The target was the CRISPR-associated endoribonuclease Cas2 from Thermoanaerobaculum, possibly a single domain of it: MHVLVAYDVVDDRRRVRLAQRLTELLHRVQKSVFQGEVDARTLEQIYERIHQETNLSEDSVLVLRLCGHCLASIDYLGVAKHFAGGSNEDEVI

The starting design was a 64-residue helical minibinder: MSEAEIIAKLFRILLRLKSEGDIEEAIEAIKSEIEEAKKSGESEYVIEIAEQMLRFLERMRNRH

Predicted starting complex, target first:
């Protein structure tokens, strides 16, 4: 299944920590946006890491499960282009 | 309009907010897309995605 994670973490330390731990399981496509193809076990790990690294009274996290059509659209939108310019992918927007 | 194109538009709103956007503008844009999708008879999948994004943005706004 394809998963997208977006977050708004208030504390700098928690934000850096969460990003580090999500990079192990997903591809970072923007400062606070991650995506990837995962199985149910890895999705459970993603949720566990979110709970461990966030304070949900202050922080917000979005976890979406996407269809294959949505995956193609996200890649084509040049999300990686916004993240530090590490890719020369075309942008459709 | 295809399902994928609508989803991409919704993500563009979210991604623009995370880099430079105004949260009130993003919320209004998502609400407009939900209303348009409902009128056009779009799938529940599209509507649910948009509604999850709306709830995420509303929680973000309410903490500030």

The site lay mainly on the target's β-strands, which presented hydrophobic side chains such as L4, V33, L62, L64 and I74, bordered by polar D8 and Q30. The binder met it with helices 1 and 3. Binder F11 rested on target L4, L64 and I74, F56 lay against target A6, Y7 and S60 to L62, and R63 formed a salt bridge with target D8.

All structures and outcomes here were computed, with a prediction model's score for the interface standing in for experiment. Each candidate added mutations to the baseline, the best design up to that point, and was compared with it.

The first candidate was A8L+Y45N+Q52T. Binder A8 had touched target L77, and Q52 had touched target L64. Y45 had lain against target L66, C67 and C70 while hydrogen bonding to the backbone of R65 and C67. Predicted binding was much stronger, and this became the baseline. The binder shifted: N45 hydrogen bonded to the backbone of target A72, T52 met target I74 and Y76, and L8 grazed target L66. Binder I49 also gained target A72 and I74, and M53 gained I74. Smaller side chains at 45 and 52 may have let helix 3 settle on this hydrophobic stretch, although no mutation could be credited alone.

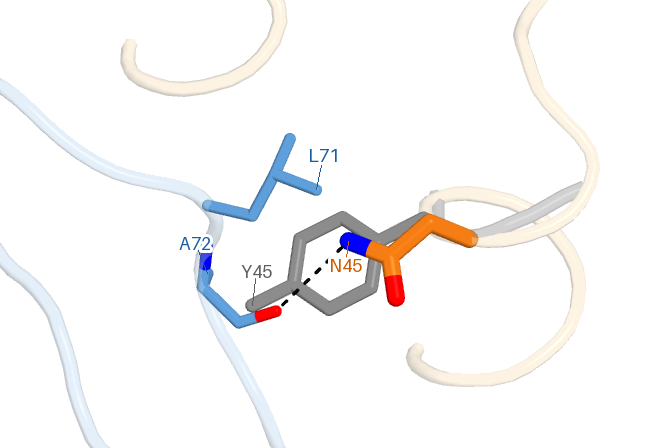
Y45N near target L71 and A72, with the old binder laid onto the new pose; old side chains are gray, new ones orange and target residues blue. Dashes in these pictures mark polar contacts in a single prediction; the description keeps to bonds found in a majority of the models.

Candidate 2 was L15E+R16E+N45S. Binder L15 had contacted target Q30 and V33, with a backbone hydrogen bond to Q30. R16 had brushed the same glutamine, and N45 had bonded to target A72. The mutations were predicted to destabilize the complex severely, and the model could not place the binder reliably. A carboxylate beside target V33 would be costly to strip of water, and serine may have been too short to replace the asparagine.

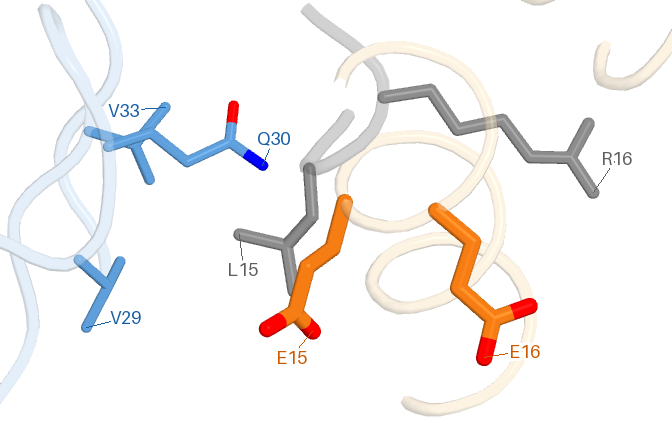
L15E and R16E overlaid on the earlier pose, near target V29, Q30 and V33.

Candidate 3, A4N+L15A+E24S, altered L15 again, at its contact with target Q30 and V33, along with two binder residues that had no steady partner. It was superior by the score and became the baseline. N4 lay against target L66 and hydrogen bonded to the backbone of C67. A15 kept the bond to target Q30, which needed no particular side chain, and S24 stayed off the interface. The new anchor at position 4 plausibly outweighed the lost leucine contacts and some lost packing between binder R63 and target D8.

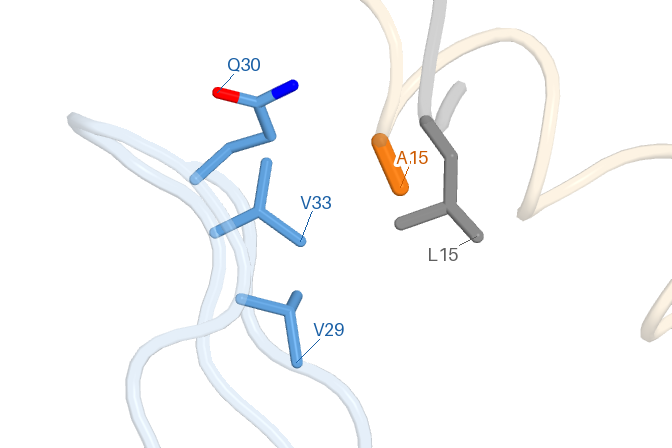
L15A beside target V29, Q30 and V33.

In candidate 4, I7L+F56Y+M60R, the replaced I7 had rested on target L64 and L66, and M60 on target D8. F56 had filled a broad patch formed by target A6, Y7, S60, V61, L62 and Y76. Predicted binding was far weaker, with no dependable pose. Arginine beside an aspartate looked attractive on paper, but binder R63 already paired with target D8, and the tyrosine's hydroxyl may have found no room or partner in the patch.

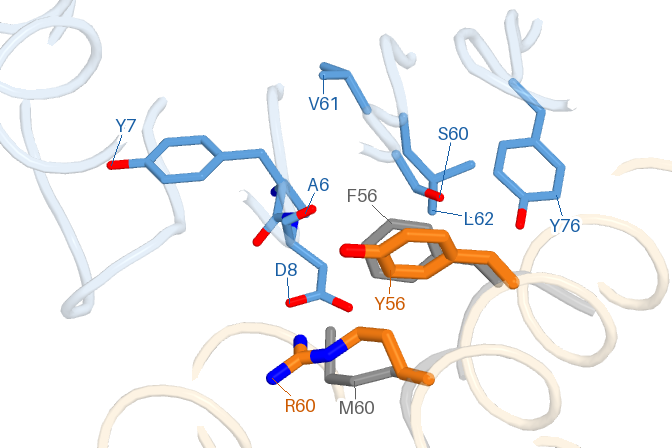
F56Y and M60R overlaid on the earlier pose, with target A6, Y7, D8, S60, V61, L62 and Y76.

Candidate 5, E3D+L17M+F56L, changed the same phenylalanine and two peripheral residues, E3 and L17, which had only skimmed target L71 and Q30, respectively. It was far inferior by the score, and its placement was uncertain. F56L was the likeliest cause, since leucine is hydrophobic but cannot cover as much surface as an aromatic ring.

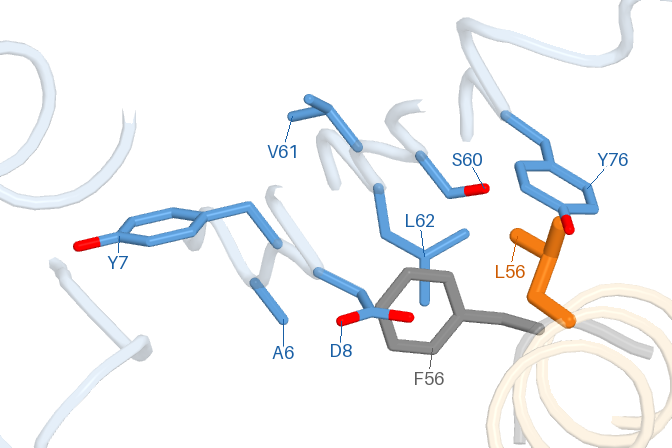
F56L overlaid on the earlier pose, with target A6, Y7, D8, S60, V61, L62 and Y76.

Candidate 6 was I7V+I49L+F56Y. Besides I7 on target L64 and L66 and F56 in its patch, it altered I49, which had lain on target A72 and I74. Predicted binding fell sharply, and no reliable complex emerged. Each mutation was chemically conservative, yet together they reshaped three hydrophobic contacts, where even a relocated methyl group can spoil a close fit.

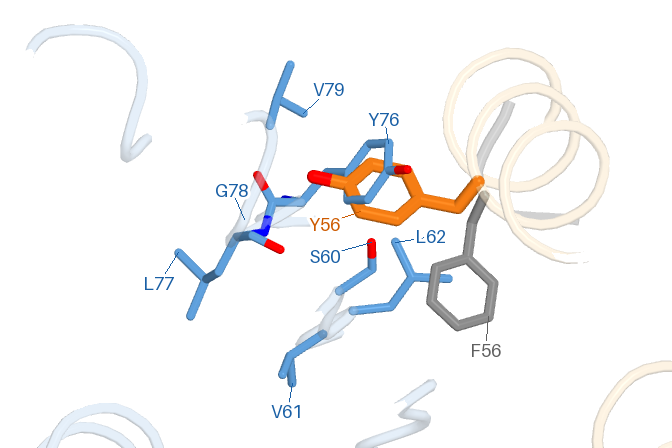
F56Y overlaid on the earlier pose, near target S60 to L62 and Y76 to V79.

Candidate 7 combined L8F+T52I+R63W. In the baseline, L8 touched target L4 and L66, T52 touched target I74 and Y76, and R63 lay against target V10 while pairing with D8. The combination was predicted to destabilize the complex greatly and left the pose unresolved. Tryptophan could not replace the salt bridge, and the larger residues at 8 and 52 may have crowded surfaces that were already filled.

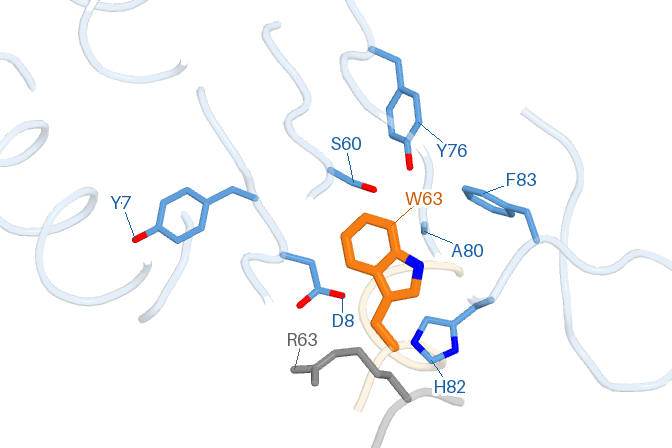
R63W with target Y7, D8, S60, Y76, A80, H82 and F83.

Candidate 8, L14V+I49V+F56Y, changed L14, which had grazed target V33 and L62, together with I49 on target A72 and I74 and F56 in its patch. By the score it was much inferior. The binder took a different pose, with V14 on target L64 and I74 and V49 on target L4 and V29. Y56 lay against target H2, L66 and C67 and hydrogen bonded to E37. Its hydroxyl thus found a partner elsewhere, consistent with a poor fit in the original patch.

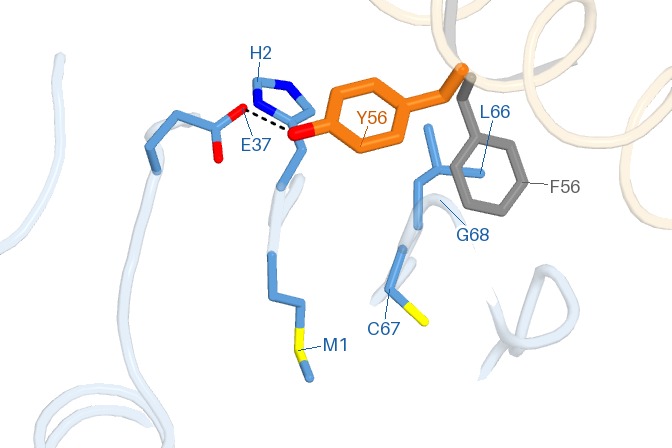
F56Y near target H2, E37, L66 and C67, with the old binder laid onto the new pose.

Candidate 9 was K18L+M53S+R55K. Binder K18 had made slight contact with target Q30, M53 had rested on target I74, and R55 on target Y76. Predicted binding was much weaker. K55 kept the tyrosine contact and L18 brushed target S32, but S53 scarcely reached target L62 and I74. Helix 1 rearranged its contacts too: F11 gained target H2 and V3 but lost V33, I7 traded target L64 for A72, and N4 lost its hydrogen bond. Replacing methionine with a small polar residue probably weakened the hydrophobic packing on target I74.

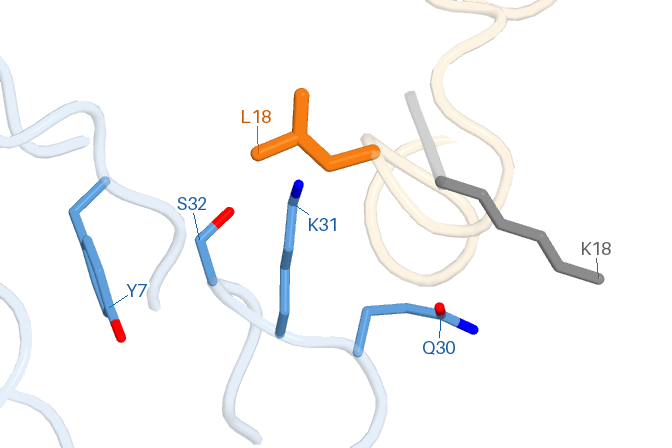
K18L beside target Y7, Q30, K31 and S32.

Candidate 10, L17Q+N45K+R59P, replaced L17 at the edge of target Q30, N45 at the A72 backbone, and R59, which had loosely bordered target S57, E58, S60, Y76 and G78. It scored far below the baseline and could not be docked with confidence. Proline lacks the amide hydrogen that a helix needs, so it may have distorted helix 3 close to F56. Lysine was also unlikely to reproduce the geometry of the N45 bond.

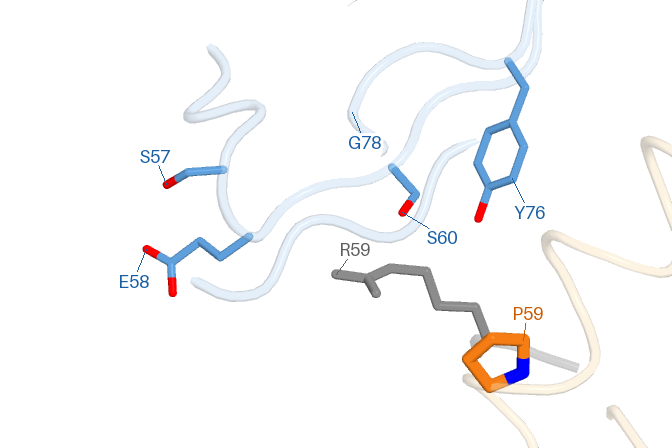
R59P overlaid on the earlier pose, near target S57, E58, S60, Y76 and G78.

Candidate 11 was E3W+I7M+F56V, at positions that had contacted target L71 (faintly), L64 and L66, and the patch around L62, respectively. The predicted complex was greatly destabilized, and no trustworthy pose remained. Valine is much smaller than phenylalanine and less suited to a helix, so it probably left the patch underfilled.

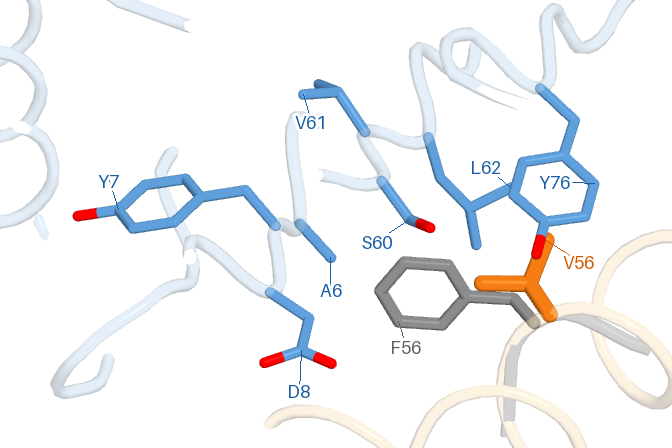
F56V overlaid on the earlier pose, with target A6, Y7, D8, S60, V61, L62 and Y76.

Candidate 12, A15L+K18I+F56L, changed two residues beside target Q30, the backbone-bonded A15 and the lightly touching K18, as well as F56 in its patch. Predicted binding was far weaker, and the binder's position was uncertain. Leucine at 15 had been accommodated in earlier baselines, so suspicion fell mainly on the loss of the ring at 56, though K18I could have contributed.

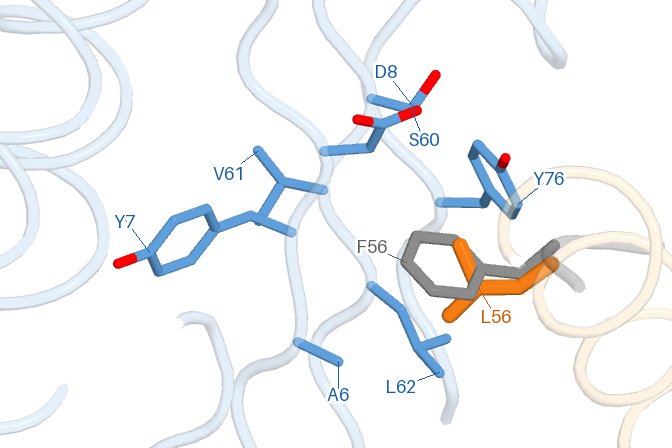
F56L with target A6, Y7, D8, S60, V61, L62 and Y76.

In candidate 13, A15I+N45T+I49F, the old A15 had bonded to target Q30, while N45 and I49 had together held target A72, with I49 also on I74. The result was much inferior by the score and gave no reliable arrangement. Threonine may not have reached the target backbone, and phenylalanine may have been too bulky for the space that isoleucine occupied.

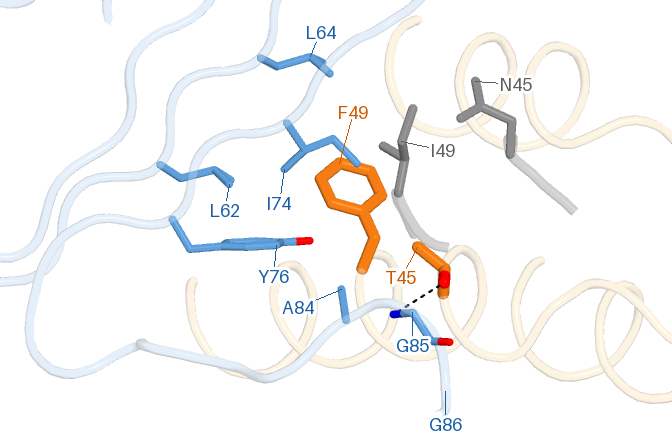
I49F and N45T with target L62, L64, I74, Y76 and A84 to G86.

Candidate 14 was I7V+I49F+R59M. The two isoleucines had covered target L64, L66, A72 and I74, and R59 had lain loosely near target E58 and its neighbours. Predicted binding again dropped steeply, without a credible pose. N45 was intact here, which strengthened the suspicion that a ring at 49 fitted poorly but did not isolate it.

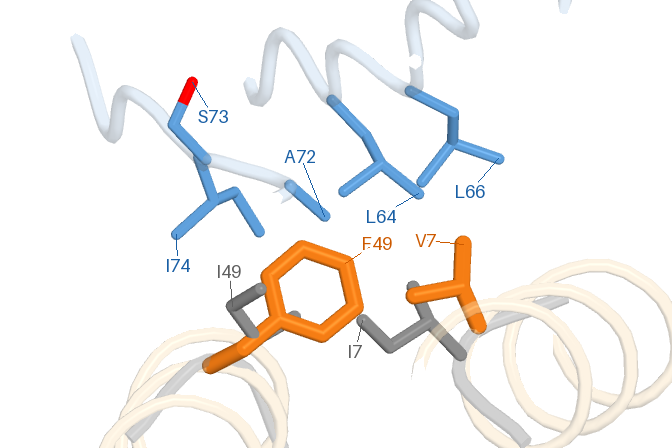
I49F and I7V overlaid on the earlier pose, near target L64, L66 and A72 to I74.

Candidate 15, L14M+N45R+R55F, altered the marginal contact of L14 with target V33 and L62, the bond from N45 to target A72, and the packing of R55 on target Y76. It was predicted to destabilize the complex heavily, and the model settled on no convincing pose. Like serine, lysine and threonine, arginine may have been unable to mimic the short amide of N45.

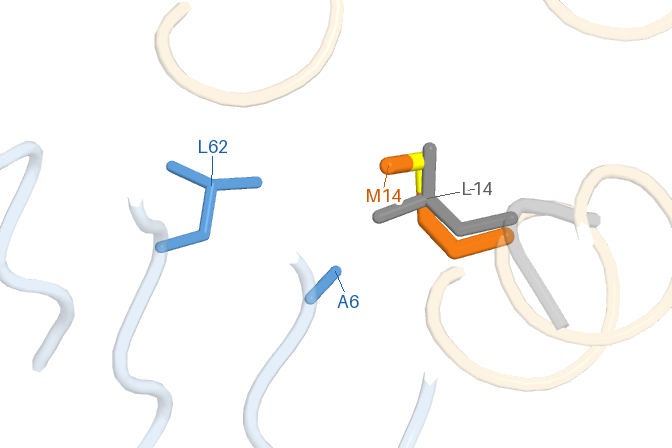
L14M overlaid on the earlier pose, near target A6 and L62.

Candidate 16 was I7A+K18M+H64Q. Binder I7 had rested on target L64 and L66, K18 had skimmed target Q30, and H64 had no steady partner. Predicted binding was stronger, and the mutations were kept. A7 retained only target L64, M18 lightly touched target A6 and Y7, and Q64 remained free. Binder F11 exchanged target V33 for V5. A smaller residue at 7 or an uncharged one at 18 may have helped helix 1 settle, but the contacts did not clearly explain the gain.

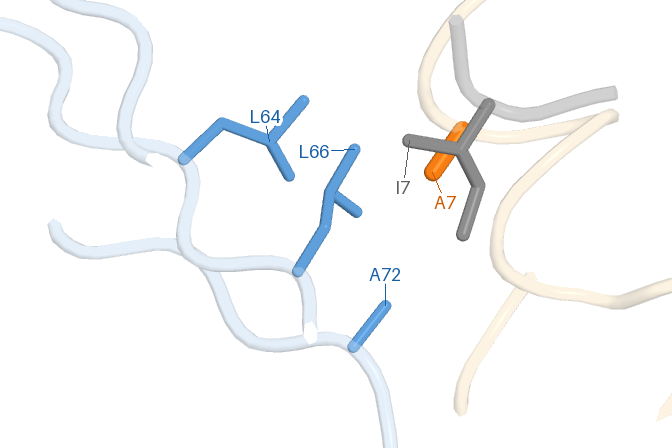
I7A beside target L64, L66 and A72.

Candidate 16 was the best design overall, carrying the mutations of candidates 1 and 3 as well as its own. Its modelled interface was confident and far superior by the score to the start: MSENEIALKLFRILARLMSEGDISEAIEAIKSEIEEAKKSGESENVIEIAETMLRFLERMRNRQ

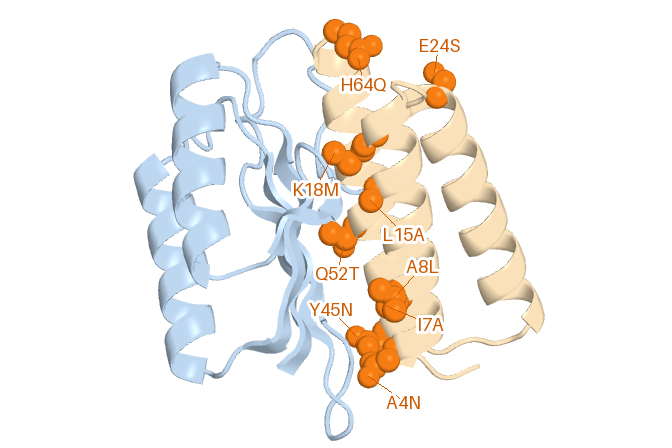
The final complex, with the target pale blue, the binder pale orange and side chains that differ from the start as orange spheres.

The predictions favored a closely fitted hydrophobic face with polar anchors at its edges. On helix 3, they favored phenylalanine at 56 against target Y7, S60 to L62 and Y76, with I49, T52 and M53 around target I74. On helix 1, L8 and F11 covered target L4, L64 and L66, while alanine sufficed at 7 and 15. Binder N4 and N45 supplied hydrogen bonds to the backbone of target C67 and A72, and R63, with M60 beside it, engaged target D8.

Every candidate that replaced F56, N45 or I49 was predicted to bind much more weakly. The predictions also disfavored combinations with acidic residues at 15 and 16, serine at 53, proline at 59, or added bulk at 8 and 52 with loss of the salt bridge. Because mutations always came in threes, these preferences remained inferences, best supported where the same position recurred.